# Nanobody substitutions against mouse Fgd5

The target is FYVE, RhoGEF and PH domain-containing protein 5 (Fgd5) from Mus musculus.

Target sequence: RALVIAQELLSSEKAYVQMLQHLSLDFHGAVLRALENVEQEGREPLAQEELRQGLRELPAICDLHQGILESLEQRLGDCGEGQPQVADIFLAREQEFEHHAAHILQFDRYLGLLAESCLLSPRLATTVREFEQSSQGGGQSMKHRMLRVVQRLFQYQVLLTDYLNNLCPDSAEYDNTQSALTLISKVTDRANES

Starting nanobody, numbered sequentially along the chain: QLQLVETGGGLVKPGGSLRLSCVVSGFTFSRVFMAWVRQAPGKELEWVSSIYPGGSNTAYEDSVKGRFTISTDNAKNTLYLQMSSLKPEDTAVYYCARESRYMRTEYEYFDHWGQGTQVTVSS

Predicted structure:
């Protein structure tokens, strides 16, 4: 049923936003503080500025998904008649999705810079290790976590396909969901090519 | 019934190669990320590699990149891990896992696991 799938989209978006908040607010901040301490000690990594620039994209990705989550909460919180309308939430953000896909493709390079910086800075290496071992970090490597950033776009494709299959083909929501799938497929095709 | 069954583990000398297989049944293989995860003796679980079987999107943990190759055969519903240039530190139980389709919490990355297959790299 379409409403059940829309509720799954909402609940999984909430979990995704929590993961992005942890990365963009807690980990990113801790790494930047550790990099500043290296500078003060005169042991600056050669690629430190490039690493900072690469990490700046996490807050923007988090902001995008916070907006999606808020819209989903409003739409599904008001849904008492049993027919959801959520596809336009994605359509309204087409240019944001396309922009973030371009930046997501650089995350492997930024993770490589982080690994190199960890070899040169025991403090940074400790910060990354502590994050990866924390309960908030879930015991997964930073590279796997960044893969989850990309994976969500594929999850949208799966969820919206299931959603579409449970909509009336004559409905405006059906047409909008087809358009949203076209948008998401364009973005995921670029991610597959990298 | 959802099942993931790993095979292909064994004892191998450093520098050697092994190919792990994971036969999958009970779900649409082509629409989810699949992963290999390993656990060395006395260590935490470590993600090794992931693949999206409907495409060629792959990712590797840095310590295995260039030595391990993840792949699929969708007609056989089988996930593979080709391991080469094996080192003693690759010794572990290797699990085939399905990454969570709908990320229920930020910490539940895998929703189904195989039984694991032992890989031992020793001279």
């Amino acid at each position: 049923r379409a409403l059940v799938i829309a509720q799954e989209l909402l609940s999984s978006e909430k979990a995704y936003v929590q993961m992005l908040q942890h990365l963009s607010l807690d980990f990113h901040g801790a790494v930047l503080r550790a990099l500043e301490n290296v500078e003060q000690e005169g042991r600056e990594p050669l690629a430190q500025e490039e690493l900072r620039q690469g990490l700046r994209e996490l807050p923007a990705i988090c902001d995008l998904h916070q907006g999606i989550l808020e819209s989903l909460e409003q739409r599904l919180g008001d849904c008492g008649e049993g027919q959801p309308q959520v596809a336009d939430i994605f359509l309204a953000r087409e240019q944001e999705f396309e922009h973030h896909a371009a930046h997501i493709l650089q995350f492997d390079r930024y993770l490589g810079l982080l690994a190199e910086s960890c070899l040169l800075s025991p403090r940074l290496a400790t910060t990354v290790r502590e994050f990866e071992q924390s309960s908030q970090g879930g015991g997964q490597s930073m590279k796997h976590r960044m893969l989850r950033v990309v994976q969500r776009l594929f999850q949208y494709q799966v969820l919206l396909t299931d959603y579409l299959n449970n909509l009336c083909p004559d409905s405006a929501e059906y047409d909008n969901t087809q358009s949203a799938l076209t948008l998401i497929s364009k973005v995921t095709d670029r991610a597959n090519e990298s | 019934q959802l099942q993931l069954v790993e095979t292909g583990g064994g004892l191998v000398k450093p520098g050697g190669s092994l190919r792990l297989s994971c036969v999958v049944s009970g779900f649409t293989f082509s629409r989810v990320f699949m992963a290999w995860v390993r656990q060395a003796p006395g260590k935490e679980l470590e993600w090794v590699s992931s693949i999206y079987p409907g495409g060629s999107n792959t990712a590797y943990e840095d310590s295995v990149k260039g030595r391990f190759t993840i792949s699929t055969d969708n007609a056989k519903n089988t996930l593979y891990l080709q391991m080469s240039s094996l080192k003693p530190e690759d010794t572990a139980v290797y699990y085939c896992a399905r990454e969570s389709r709908y990320m229920r919490t930020e910490y539940e990355y895998f929703d189904h696991w195989g039984q694991g297959t032992q890989v031992t790299v020793s001279s």

All structures and binding effects described here come from computation rather than measurement.

## F33W

Problem: The binder's Phe33, in CDR1, rests against target Gln151 and Phe154. What does a larger aromatic ring do?

Solution: Computed binding goes up, and F33W is kept. Trp33 retains both contacts and adds target Leu147, so its broader ring probably covers more of this largely nonpolar patch.

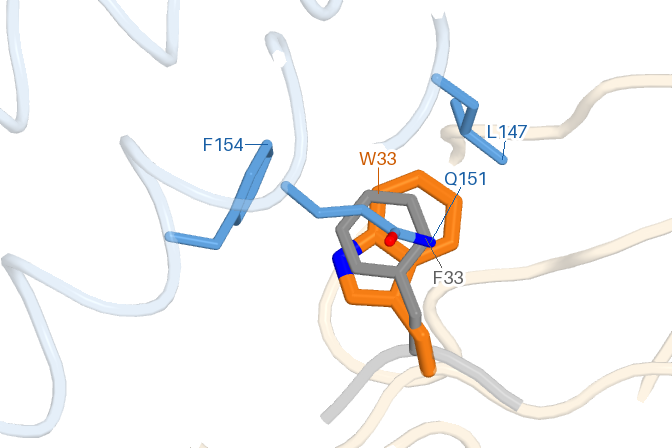
F33W, with the old side chain in gray, the new one in orange, and target Leu147, Gln151 and Phe154 in blue. Each close-up shows one of several predicted models, with close polar atoms joined by dashes; a bond that most other predictions lack is treated as absent in the text.

## A59I

Problem: Ala59 in CDR2 touches target Leu147. How does a bulkier isoleucine fare?

Solution: This candidate underperforms badly in silico and is dropped. It has no reliable bound pose to inspect, though branching close to the backbone may fit poorly here.

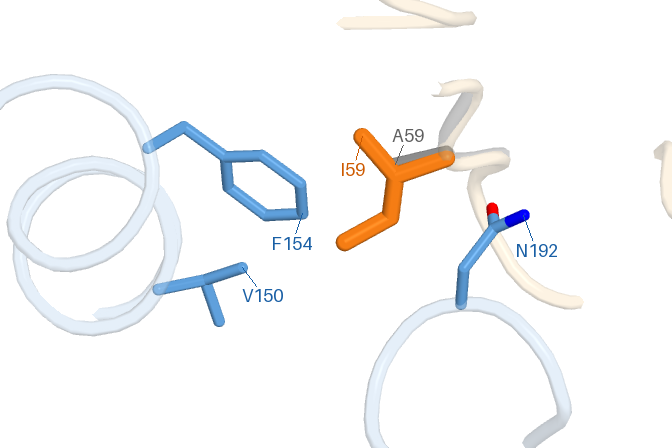
A59I, with the old binder superimposed on the new pose, and target Val150, Phe154 and Asn192.

## S100W

Problem: Ser100 in CDR3 only grazes target Arg148 and Gln155. What happens with tryptophan there?

Solution: Computed binding goes down sharply, so serine stays. The model cannot place this binder with confidence, perhaps because the loop lacks room for so large a ring.

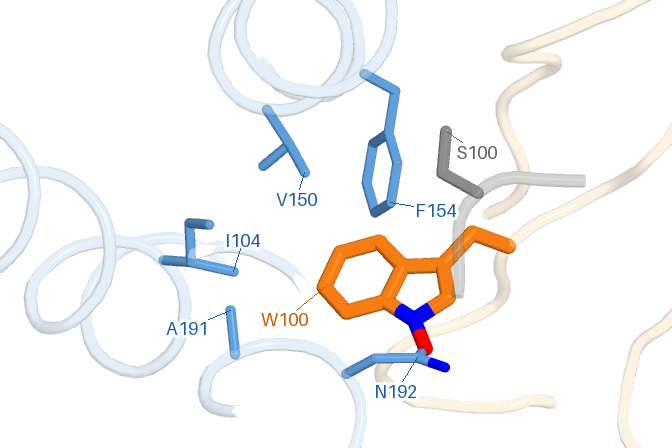
S100W, with the old binder overlaid on the new pose, and target Ile104, Val150, Phe154, Ala191 and Asn192.

## Y52I

Problem: Tyr52 in CDR2 lies against target Phe154. How does isoleucine compare?

Solution: The candidate is expected to be a far weaker binder, and Tyr52 remains. Its pose is uncertain, but a branched aliphatic group may be a poor replacement for contact between aromatic rings.

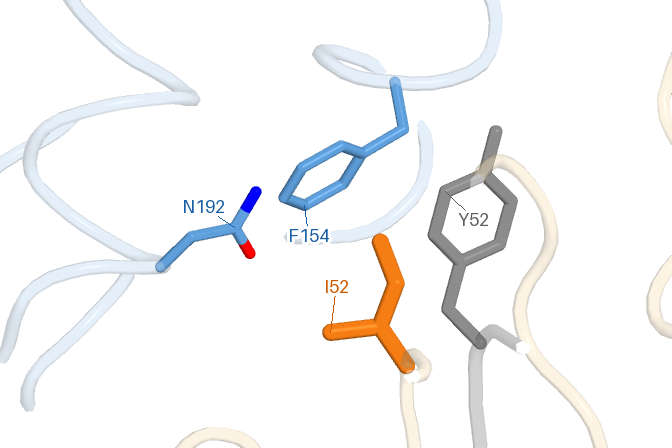
Y52I with target Phe154 and Asn192.

## E99K

Problem: Glu99 in CDR3 hydrogen-bonds to target His144 and Gln151 and forms a salt bridge with Arg148. What follows from reversing its charge with lysine?

Solution: Computed binding goes down steeply, and glutamate is retained. No dependable pose emerges. Lysine would probably turn the attraction to Arg148 into repulsion and disrupt the hydrogen bonds.

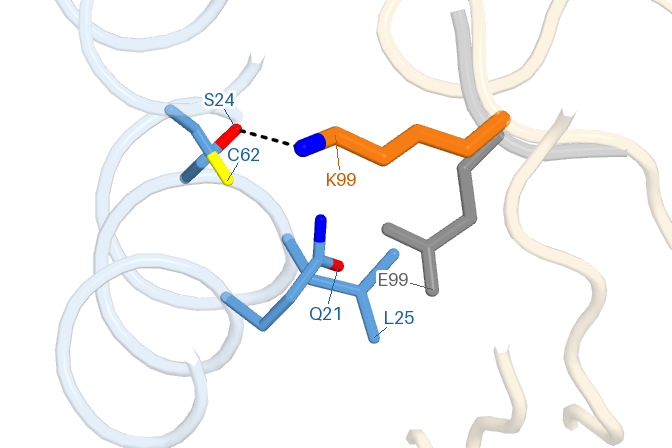
E99K, with the old binder superimposed on the new pose, and target Gln21, Ser24, Leu25 and Cys62.

## A59W

Problem: Binder position 59 is still an alanine touching target Leu147. What does tryptophan do here?

Solution: It outperforms the best design so far in silico, and A59W joins F33W. Trp59 keeps Leu147 and reaches target Asp108, Lys143 and Val150. Given the isoleucine result, shape seems to matter: a flat ring on an unbranched stem may spread across the helical surface without crowding the backbone.

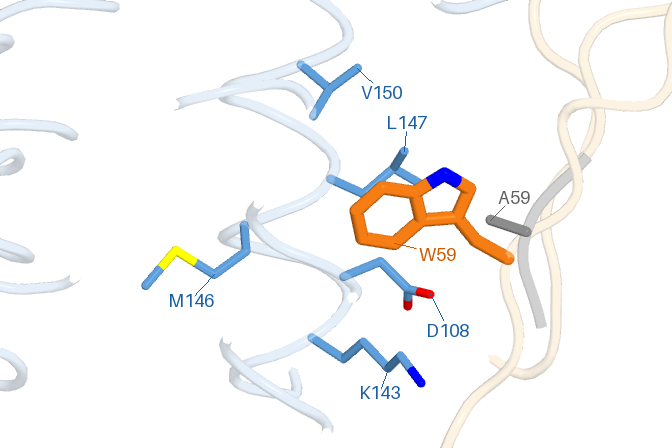
A59W with target Asp108, Lys143, Met146, Leu147 and Val150.

## R101L

Problem: In the best design so far, Arg101 of CDR3 just brushes target Gln155. What is the effect of an uncharged leucine?

Solution: A weaker binder is expected, so the substitution is set aside. Leu101 hydrogen-bonds to Gln155 through its backbone, but its side chain finds no packing partner. Nearby, binder Tyr102 trades target Leu159 for Ser12, and binder Glu106 loses its hydrogen bond to target His22. Leucine may be shifting the loop unfavorably.

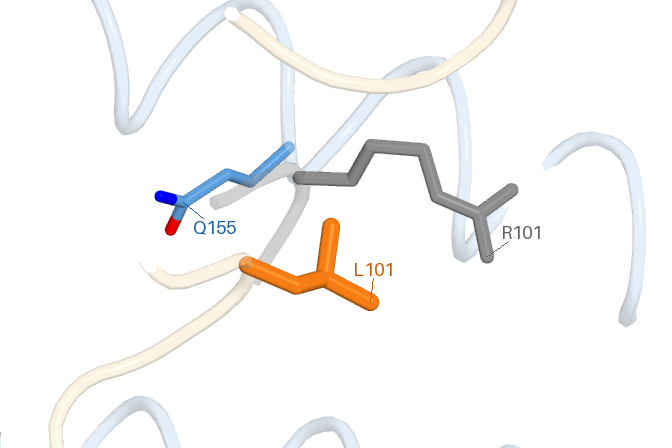
R101L with target Gln155.

## R101V

Problem: What if the binder's Arg101, with its marginal contact to target Gln155, becomes valine?

Solution: Computed binding goes up, and R101V is carried forward. Val101 sits against target Val158, while framework Lys65 gains a salt bridge to target Asp108. Leucine also removes the charge, so valine's compact shape is the likelier explanation.

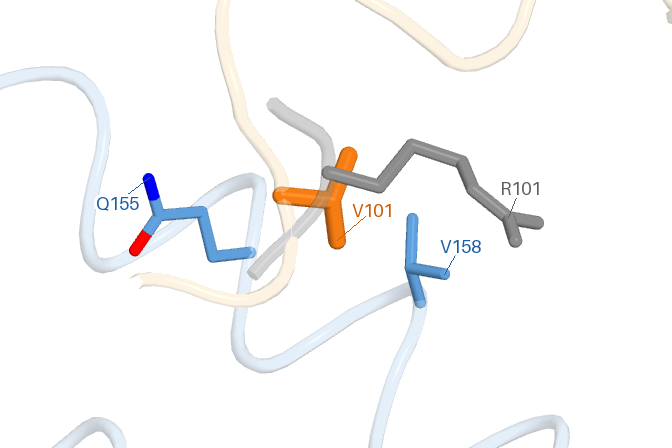
R101V with target Gln155 and Val158.

## S50A

Problem: Ser50 in CDR2 makes only glancing contact with target His144 and Leu147. What happens when alanine removes its hydroxyl?

Solution: The candidate underperforms by a wide margin in silico, with no trustworthy pose, and Ser50 stays. Its faint target contacts do not explain this. The hydroxyl might support the binder's own structure.

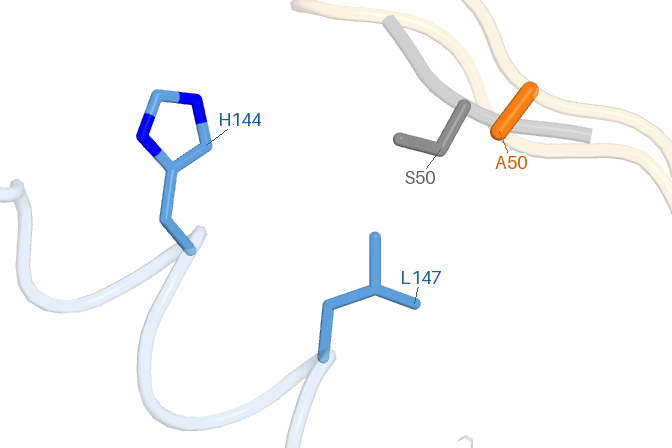
S50A with target His144 and Leu147.

## W59L

Problem: The binder's Trp59 covers target Asp108, Lys143, Leu147 and Val150. How does leucine perform in its place?

Solution: Computed binding goes down, so tryptophan is kept. Leu59 touches only Lys143 and Leu147. Despite some new contacts elsewhere, the salt bridges from binder Lys65 to target Asp108 and from binder Glu99 to target Arg148 disappear. Leucine is probably too small to span the patch.

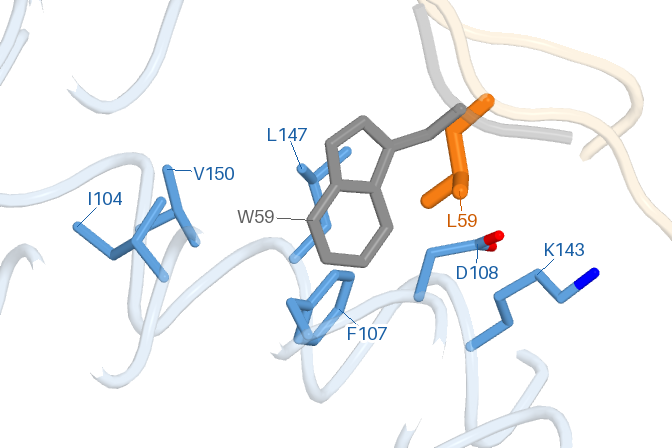
W59L with target Ile104, Phe107, Asp108, Lys143, Leu147 and Val150.

## V32F

Problem: Val32 in CDR1 has no consistent contact with the target. What does phenylalanine change?

Solution: This candidate is expected to be a stronger binder and becomes the best design so far. Phe32 reaches target Val158, probably extending the nonpolar contact made by binder Val101. CDR3 also adjusts: Ser100 gains a hydrogen bond to target Arg148, while Tyr109 stops packing against that residue.

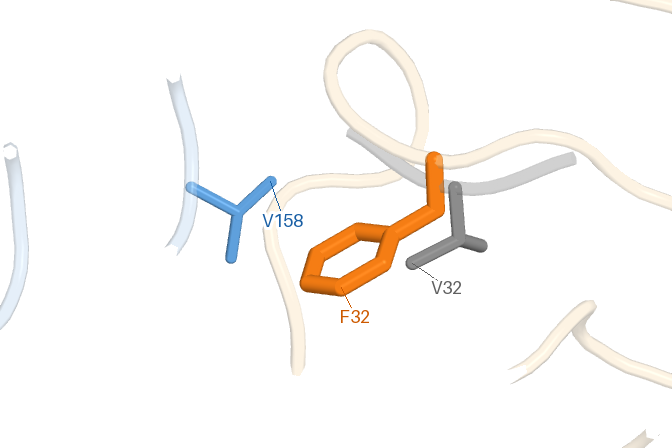
V32F with target Val158.

## Y102V

Problem: Tyr102 in CDR3 leans on target Glu8 and Leu159 and hydrogen-bonds to Asp162. How does valine compare?

Solution: It underperforms slightly in silico, and tyrosine stays. Val102 keeps only the Glu8 contact, and binder Arg104 loses its salt bridge to that residue. New contacts elsewhere, including binder Met103 against target Tyr16, may soften the loss.

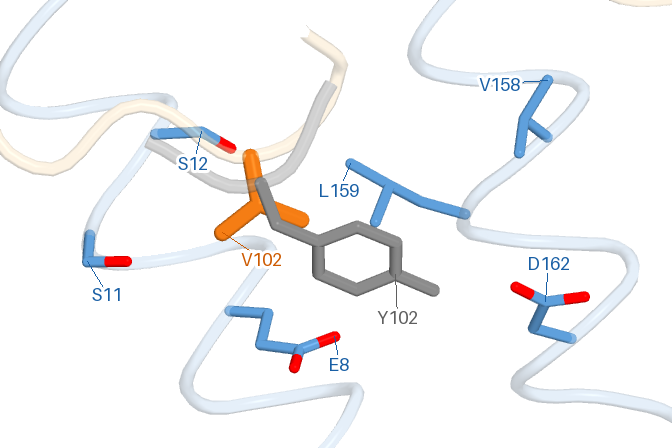
Y102V with target Glu8, Ser11, Ser12, Val158, Leu159 and Asp162.

## N57L

Problem: Asn57 in CDR2 hydrogen-bonds to target Asn192. What comes of leucine, similar in size but nonpolar?

Solution: Computed binding is essentially unchanged, and Asn57 is retained. Leu57 rests against target Leu105, Phe154 and Asn192, and this packing may roughly offset the lost hydrogen bond.

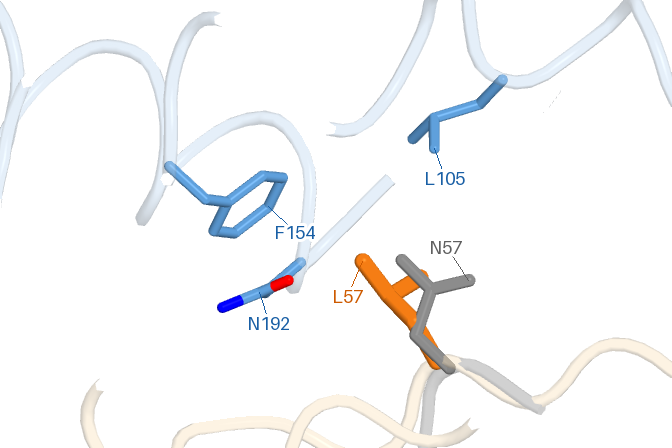
N57L with target Leu105, Phe154 and Asn192.

## V101L

Problem: With Phe32 in place, the binder's Val101 contacts target Gln155, Val158 and Leu159. What does leucine do in this setting?

Solution: Computed binding goes down a long way, so valine stays. Leu101 keeps Gln155 and Val158 but misses Leu159. Binder Phe32 also loses target Val158, and binder Glu99 loses target His144. As with R101L, leucine seems to disturb its neighbors where the shorter valine fits.

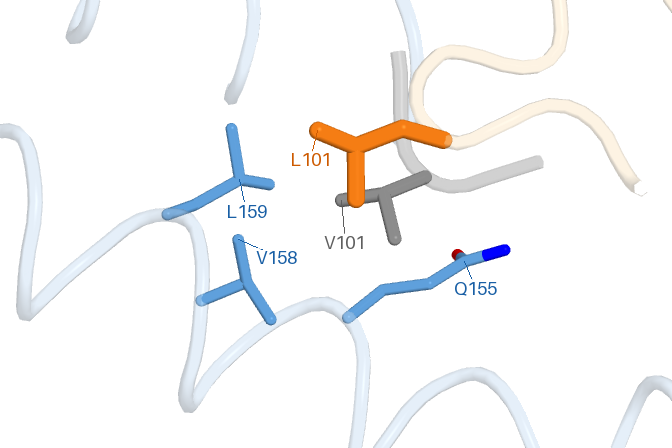
V101L with target Gln155, Val158 and Leu159.

## V32F, F33W, A59W and R101V together

The best design overall carries these four substitutions. It is expected to be a far stronger binder than the start, and its interface is predicted with confidence.

Final sequence: QLQLVETGGGLVKPGGSLRLSCVVSGFTFSRFWMAWVRQAPGKELEWVSSIYPGGSNTWYEDSVKGRFTISTDNAKNTLYLQMSSLKPEDTAVYYCARESVYMRTEYEYFDHWGQGTQVTVSS

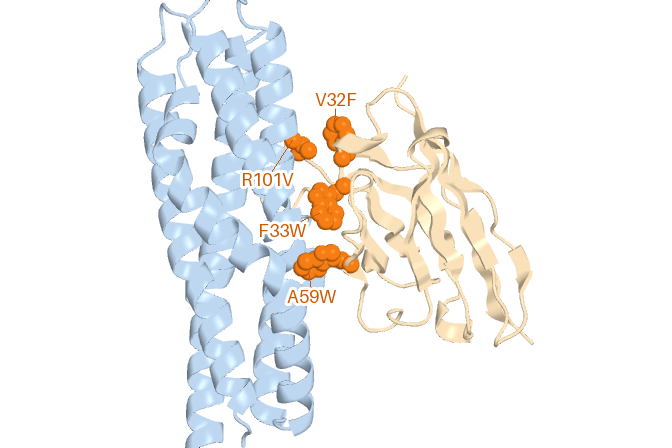
The final complex, with the target in pale blue, the binder in pale orange and the side chains that differ from the start as orange spheres.

The predictions favor aromatic side chains against the target's helices: binder Trp33 over Leu147, Gln151 and Phe154, binder Trp59 across the patch around Leu147 and Val150, binder Tyr52 on Phe154, and binder Phe32 on Val158. In CDR3, they favor an acidic Glu99 facing target His144 and Arg148, and a compact Val101 beside target Val158 and Leu159. Tyrosine is mildly preferred at binder position 102, while position 57 accepts asparagine or leucine.

They disfavor lysine at binder position 99, tryptophan at 100, leucine at 101, isoleucine at 52, and isoleucine or leucine at 59. They also favor keeping Ser50, even though it makes little contact with the target.